Client: The target is an HTH arsR-type domain-containing protein from bacteria: MKKTASAFKAIGEPNRLKIVELLSSGEKCVCEIEAALDLPQNLVSHHLRVLREADLITVCCEAQWKHYSLNKKSINSLAKNLQNLTHKKCSNISPRKSCTL

The starting antibody Fv, with heavy (HC) and light (LC) chains each numbered sequentially, is: VH: DVQLQESGPSLVKPSQTLSLTCSVTGDPSIRDSVSWIRKFPGNRLEYMGYVNYRDKTFYNPSLKSRISITRDTSKNQYYLDLNSVTTEDTATYYCANSDFDYWGQGTLVTVSA VL: DIVLTQSPATLSVTPGNSVSLSCRASQSISDLLHWYQQKSHESPRLLIKYLTERVSGIPSRFSGSGSGTDFTLSINSVETEDFGMYFCQQLQTLPFTFGGGTKLEIK

The two are predicted to dock like this:
């Protein structure tokens, strides 16, 4: 529950969601990510750090360049967690409770 | 460590172009970007824009038709041009790095007839 | 543009007491907030970046907290060197706007 909430918090920010969307088409180097975003490079690095710490992206170093990919296992697990909430059936429907002030 | 310093005229006449230089020294990153910020009388700060190491820019829409930010990589210098100034452009002008942890000392520019 | 509203505009405090400075954003900015100190005739000094990350060399009596739209800079046991202006800045959406500032002064 706490790990799931942290992951949603990480992707629930517009810039970080854009990075995740960019990586949906495959692995990108850091310079491709920076070119796609309208932000200073250190702010891009901050967002990548938040996503990696939430286990939503992975990094691979090739020589002196960093390459980023979606962590598909982590993202699929989040999607399953949400879908499981919608599949739970109410076997007994309780009467609607009136709100008290 | 990174050091930034603004330079340029302290007095500019209305309708002229304000031109400032930010010189970056110390241990600058080749991937650095520079932002320009100004502080009006009365302590209001305004983010003006930036240029990055690939010459990509952002300009505050409030200034978009008047502002230009450029750089010279061989000199580690960044330039602010603000066209058609009025007395309302009187402010202290700062340059800062992309993390905003290094700022120049600021230069006061007065726009006066 | 995201508007940052700082309150109070002026805060008078006796050295040794603790204070809290407020910054409120017009929309959620997540944890993308910087805090600055600016003394007369000086450039802004970054104190806290990204809500809670104290910059190297900043005393531990400074701390940031909050989330979303409501943010606080806390100064425990204010010292005489702490008097001056304090600004917040959001870094979610360009232009990276600043708050109007809080003046911290001796009571």
């Amino acid at each position: 529950m706490k790990k799931t909430a942290s992951a949603f918090k990480a992707i629930g920010e517009p810039n970080r969601l854009k990075i995740v969307e960019l990586l949906s088409s495959g692995e990108k180097c850091v310079c491709e990510i920076e070119a796609a975003l309208d932000l200073p490079q250190n702010l891009v690095s901050h967002h990548l750090r938040v996503l990696r710490e939430a286990d939503l992206i992975t990094v691979c170093c090739e020589a002196q360049w960093k390459h980023y990919s979606l962590n598909k296992k982590s993202i699929n697990s989040l999607a399953k967690n949400l879908q499981n909430l919608t599949h739970k059936k109410c076997s007994n429907i309780s009467p609607r409770k009136s709100c008290t002030l | 460590d990174v050091q930034l310093q603004e330079s340029g005229p302290s007095l500019v006449k209305p309708s002229q172009t304000l031109s400032l230089t930010c010189s970056v020294t110390g241990d600058p990153s080749i991937r650095d970007s520079v932002s320009w910020i100004r502080k009006f009388p009365g302590n209001r700060l305004e983010y003006m824009g930036y240029v990055n190491y690939r010459d990509k820019t952002f300009y505050n829409p409030s200034l978009k038709s008047r502002i230009s930010i450029t750089r010279d990589t061989s000199k580690n210098q960044y330039y602010l041009d603000l066209n058609s100034v009025t007395t309302e452009d009187t402010a202290t002008y700062y340059c800062a790095n992309s993390d905003f942890d290094y700022w120049g000392q600021g230069t006061l520019v007065t726009v006066s007839a | 543009d995201i508007v940052l509203t700082q309150s109070p505009a002026t805060l008078s405090v006796t050295p040794g007491n603790s204070v809290s400075l407020s910054c409120r954003a017009s929309q959620s900015i997540s944890d993308l907030l910087h805090w600055y100190q600016q003394k007369s005739h000086e450039s802004p000094r970054l104190l806290i970046k990204y809500l809670t990350e104290r910059v190297s060399g900043i005393p531990s009596r400074f701390s940031g907290s909050g989330s979303g739209t409501d943010f606080t800079l806390s100064i425990n046991s204010v010292e005489t060197e702490d008097f001056g202006m304090y600004f917040c800045q959001q870094l979610q959406t360009l232009p990276f706007t600043f708050g109007g500032g809080t003046k911290l002064e001796i009571k």

Consultant: None of these binders has been made or tested, so every structure and outcome is a prediction.

Client: What's the binding outcome of the first trial, HC Y50R with LC L32Y/L91V?

Consultant: A large predicted reduction. Originally, HC Y50 rests on target P40, LC L32 on target E13 and H47, and LC L91 on target L43. The variant cannot be placed reliably, so its contacts are unknown.

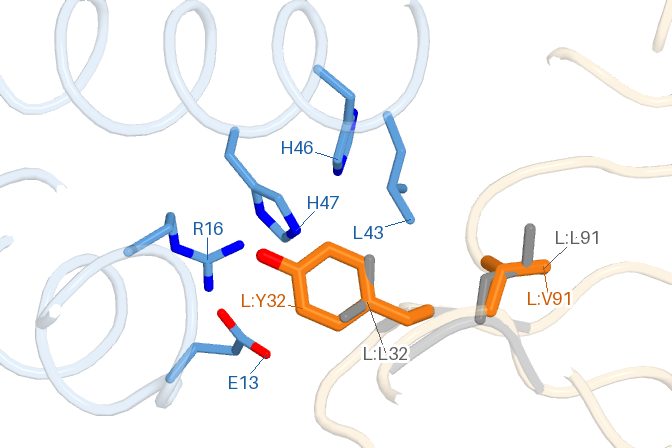
LC L32Y/L91V laid onto the earlier pose near target E13, L43 and H47, with old side chains gray, new ones orange and target residues blue. In every panel, a dashed line is a polar contact in that particular model; some don't hold up in repeat predictions, and the text doesn't count them.

Client: Does HC I30E with LC D31E bring stronger binding than the start?

Consultant: Yes, stronger binding is predicted, and this becomes the working design. LC D31 only grazes target R16 and H46, whereas glutamate, one carbon longer, forms a salt bridge with R16 and a hydrogen bond to H46. HC position 30 has no steady contact either way, though the HC D32 backbone gains a hydrogen bond to target Q41. Either mutation may contribute.

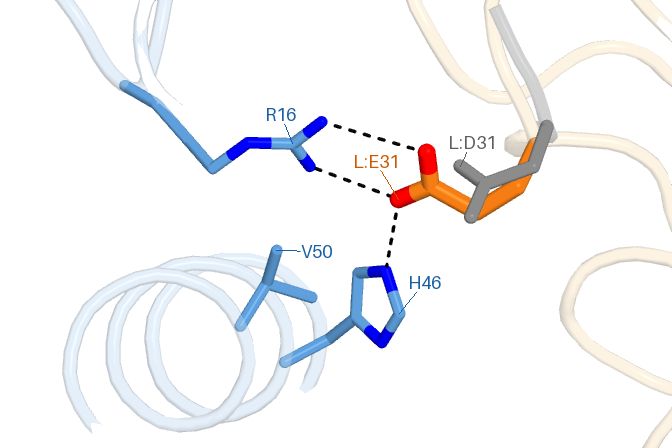
LC D31E beside target R16, H46 and V50.

Client: Would HC S29D with LC E31D bind weaker than the working design, or stronger?

Consultant: Weaker, the predictions say. The shorter LC aspartate gives up the bonds to target R16 and H46, again suggesting that reach matters. HC D29 also loses serine's faint touch on target Q41.

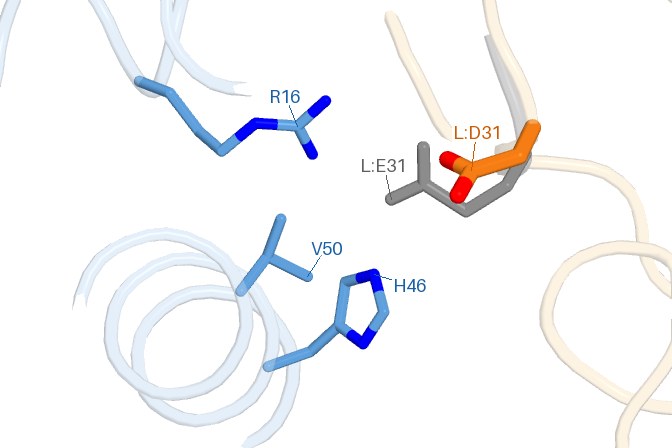
LC E31D beside target R16, H46 and V50.

Client: What's the outcome of LC F96I?

Consultant: A predicted reduction in binding. The phenylalanine lies against target P40 and L43, while isoleucine makes no lasting contact. This hydrophobic patch seems to need the larger ring.

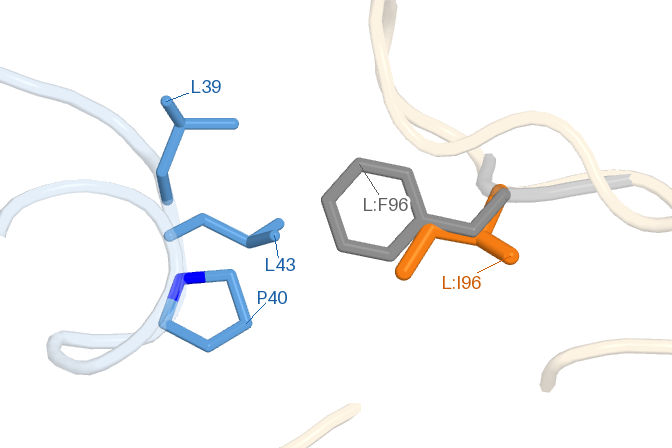
LC F96I beside target L39, P40 and L43.

Client: Does HC S98N with LC R54L/L94T strengthen binding?

Consultant: No, predicted binding about matches the working design, which stays. HC N98 keeps serine's hydrogen bond to target N42 and adds packing there. LC position 54 remains out of contact, and LC T94 loses a light touch on target L39 and D38. The HC D32 bond to target Q41 and HC Y50 packing on target L39 also go.

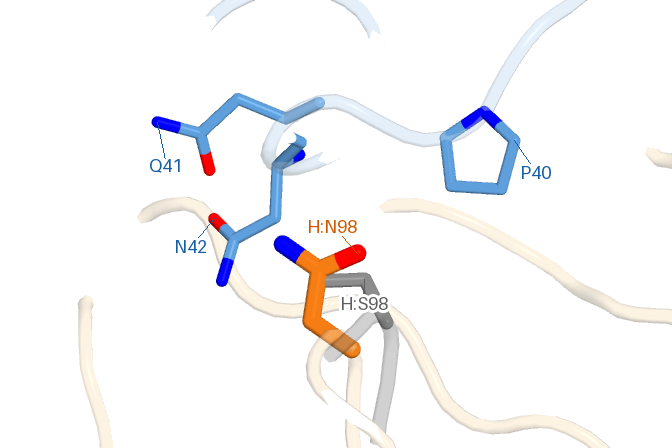
HC S98N beside target P40, Q41 and N42.

Client: Would LC Y50E/F96P bind weaker or stronger?

Consultant: Far weaker, by prediction, with no dependable pose. The mutations remove rings that cover target P40, L43 and H46, and an acid and a proline are probably poor substitutes.

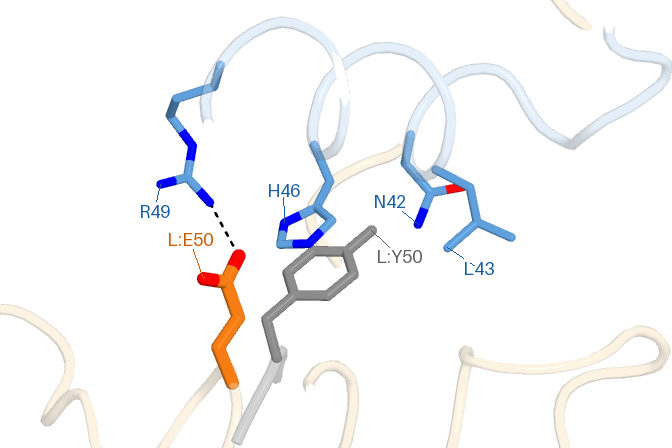
LC Y50E with target N42, L43, H46 and R49.

Client: What does LC R54L do alone?

Consultant: It brings no meaningful shift in predicted binding and is not kept. Neither arginine nor leucine holds a contact with the target.

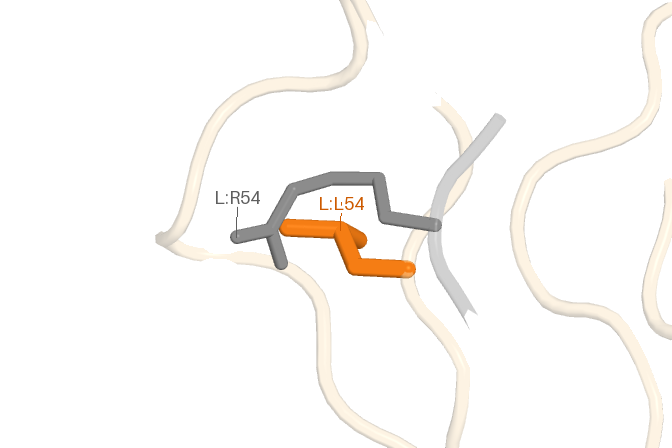
LC R54L, with no target residue close enough to draw.

Client: Does HC R31T with LC S30A improve binding?

Consultant: No, computed binding is about equal, so the working design stands. HC R31 loses its salt bridge to target E34, which suggests that pairing is dispensable. HC D32 and Y50 also release target Q41 and L39, respectively. LC position 30 skims target E13 and R16 either way.

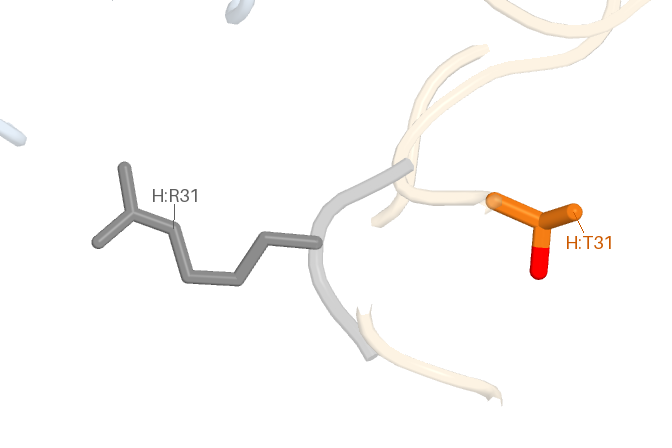
HC R31T, with the old binder laid onto the new pose and no target residue close enough to draw.

Client: Would HC V34P with LC R54L/L94T bind weaker or stronger?

Consultant: Stronger, by prediction, and all three are carried forward. HC position 34 and LC position 54 have no steady contact before or after, and LC T94 brushes target D38 where leucine brushes D38 and L39. HC F58 gains packing on target D38, while HC Y50 leaves target L39. The contacts explain little, though proline may act indirectly by shaping CDR-H1.

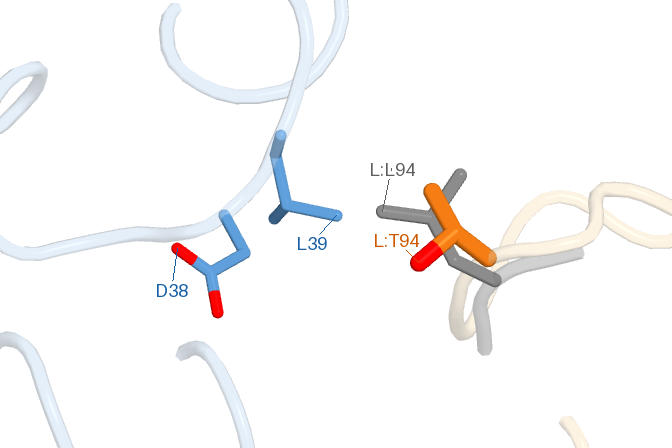
LC L94T beside target D38 and L39.

Client: What's the outcome of HC D99E with LC S30V/Y50W?

Consultant: Reduced binding is expected. HC E99 still meets target N42, and LC W50 still covers target L43 and H46, but LC V30 loosens serine's contact with target E13. LC Q92 loses its hydrogen bonds to target E13 and N15, and LC L91 leaves target L43. The added bulk may displace the light chain.

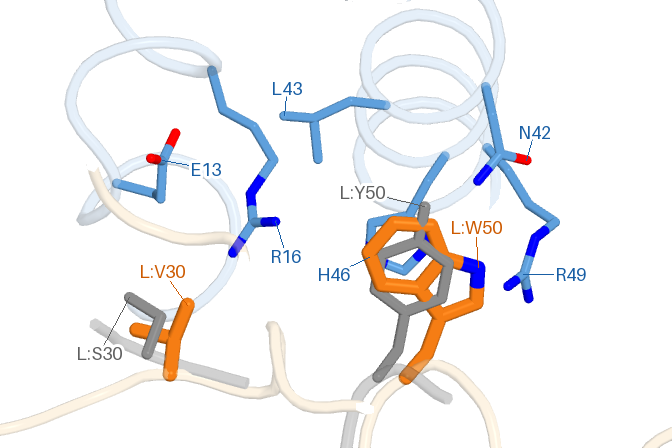
LC S30V/Y50W beside target E13, R16, L43 and H46.

Client: Does HC S98N alone bring stronger binding than the working design?

Consultant: Yes, modelled binding strengthens, and the mutation is kept. The residue trades its hydrogen bond to target N42 for packing on target P40. HC E30 now hydrogen-bonds to N42, and HC D32 to the backbone of target Q41. This variant differs from the earlier, neutral S98N combination only by HC V34P, so the proline appears to enable the arrangement.

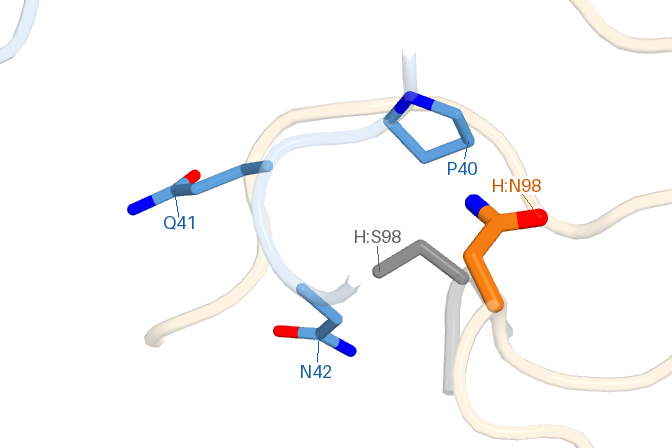
HC S98N beside target P40, Q41 and N42.

Client: Would HC R54F bind weaker or stronger?

Consultant: Far weaker, the predictions indicate. Arginine lies against target A35, whereas phenylalanine hardly reaches target C31. The HC E30 and D32 hydrogen bonds disappear, as does LC S30 packing on target E13. A flexible positive side chain plausibly suits the area around the acidic target E34 and D38.

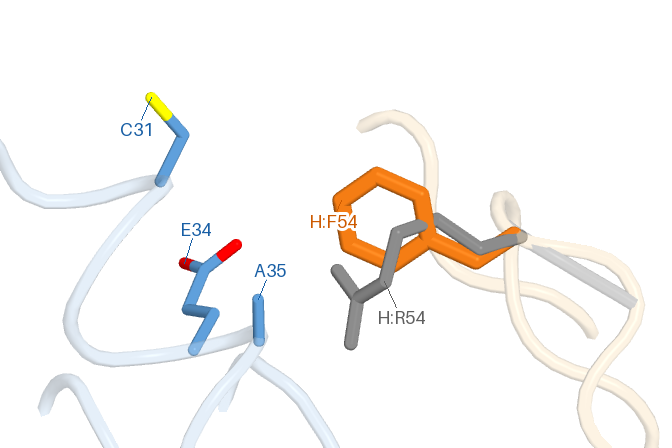
HC R54F beside target C31, E34 and A35.

Client: What's the outcome of HC F58E with LC Y50F/F96E?

Consultant: A large drop in predicted binding. HC E58 loses the packing on target D38, perhaps through charge repulsion, and LC E96 abandons the hydrophobic target L39, P40 and L43. LC F50 keeps target H46 and adds L43. HC R54 gains a salt bridge to target D38, but the HC E30 and D32 hydrogen bonds go.

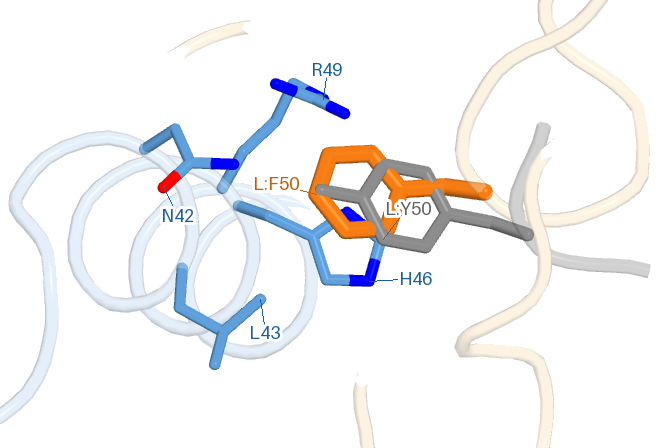
LC Y50F beside target N42, L43, H46 and R49.

Client: Does HC Y53H/K56Y with LC L32R strengthen binding?

Consultant: No, predicted binding weakens sharply, and no reliable pose emerges. HC Y53 has only marginal contacts to lose, but tyrosine cannot replace the HC K56 salt bridge to target D38. LC R32 puts a long, charged side chain where leucine fits against target E13 and H47. Their separate effects are unknown.

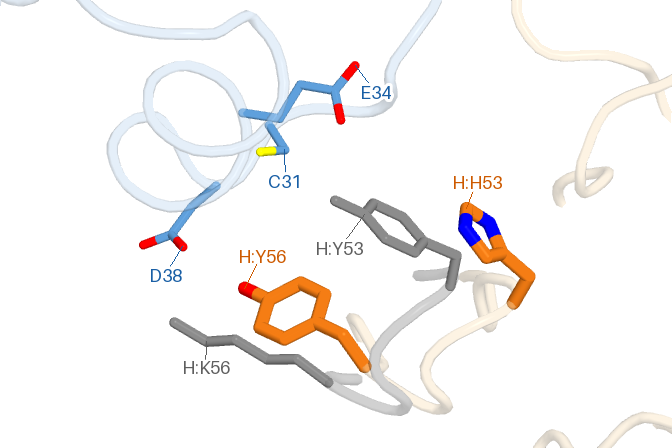
HC Y53H/K56Y laid onto the earlier pose near target C31, E34 and D38.

Client: Would HC N98G/D99N with LC Y50I bind weaker or stronger?

Consultant: Much weaker, as modelled. HC G98 has no side chain to set against target P40, although HC N99 and LC I50 retain contact with target N42 and H46, respectively. The HC E30 and D32 hydrogen bonds vanish, along with the salt bridge from LC E53 to target R49.

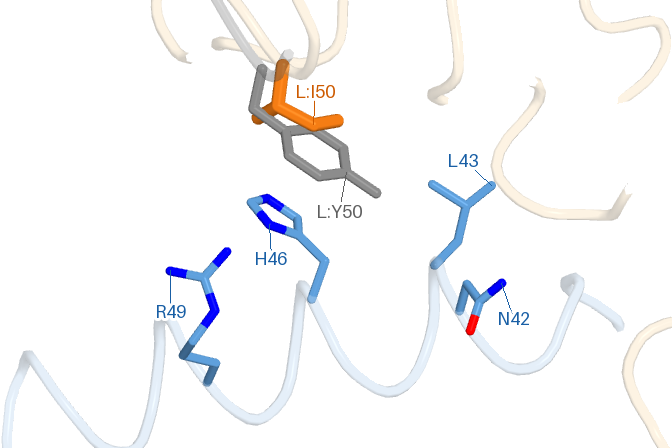
LC Y50I beside target N42, L43, H46 and R49.

Client: What's the binding outcome of HC D32L?

Consultant: A predicted reduction. Leucine's side chain cannot hydrogen-bond to the backbone of target Q41 and merely grazes that residue. HC E30 loses its bond to target N42, and HC N98 shifts from target P40 to N42, suggesting that these contacts depend on one another.

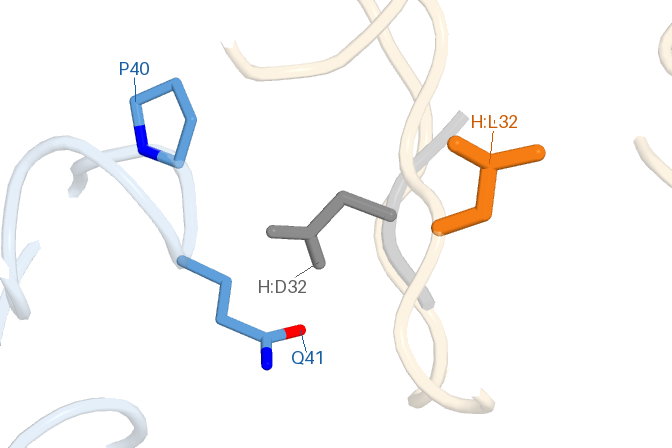
HC D32L beside target P40 and Q41.

Client: Does HC S29D/D99E with LC L91F bring stronger binding?

Consultant: No, computed binding is far weaker. LC F91 still meets target L43, but HC D29 loses a faint contact with target Q41, and HC E99 scarcely reaches target N42. New contacts form, including a hydrogen bond from HC Y50 to the target Q41 backbone, but apparently cannot offset losing the HC E30 and D32 bonds and HC N98 packing on target P40.

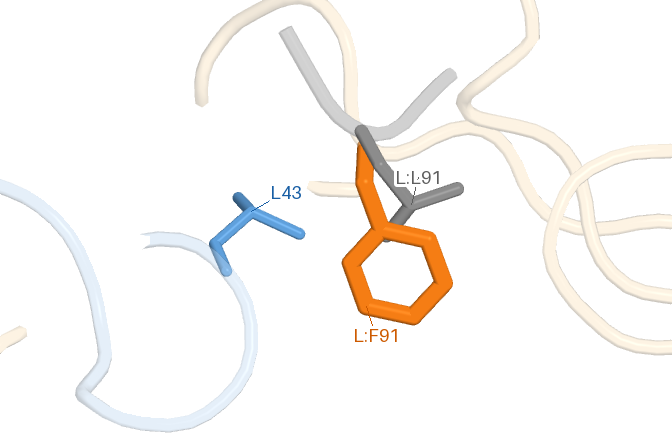
LC L91F beside target L43.

Client: Which design is best overall?

Consultant: The one carrying HC I30E/V34P/S98N and LC D31E/R54L/L94T, which has a confidently modelled interface and is predicted to bind far better than the start: VH: DVQLQESGPSLVKPSQTLSLTCSVTGDPSERDSPSWIRKFPGNRLEYMGYVNYRDKTFYNPSLKSRISITRDTSKNQYYLDLNSVTTEDTATYYCANNDFDYWGQGTLVTVSA VL: DIVLTQSPATLSVTPGNSVSLSCRASQSISELLHWYQQKSHESPRLLIKYLTELVSGIPSRFSGSGSGTDFTLSINSVETEDFGMYFCQQLQTTPFTFGGGTKLEIK

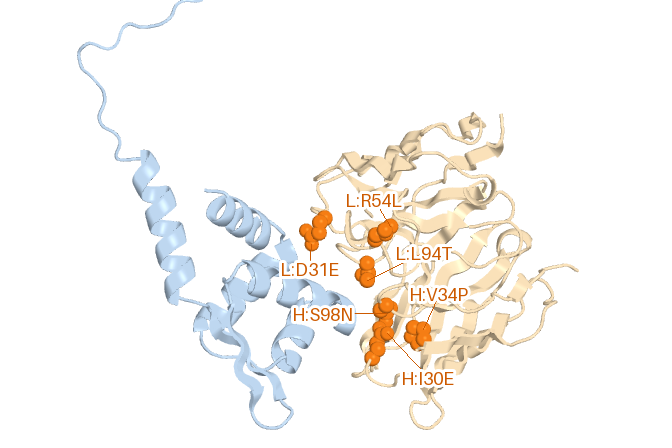
The final complex, with the target pale blue, the binder pale orange and side chains that differ from the start as orange spheres.

Client: What does this target want from a binder?

Consultant: The predictions favor a hydrophobic center with polar contacts around it. Target L39, P40 and L43 take the ring of LC F96, supported by HC Y50 and LC L91. Beside them, HC E30 and D32 hydrogen-bond to target N42 and Q41, with HC N98 against target P40 and HC P34 apparently helping indirectly.

At one edge, the favored design offers long acids, LC E31 and E53, to target R16 and R49, while LC L32 and Y50 cover target H47 and H46. At the other, HC R54 rests on target A35, and the positive HC K56 and aromatic HC F58 meet target D38.

Single mutations argue against isoleucine at LC 96, phenylalanine at HC 54 and leucine at HC 32. With less certainty, combined mutations argue against shortening LC E31, enlarging LC L32 or HC D99, and replacing interface rings with charged side chains.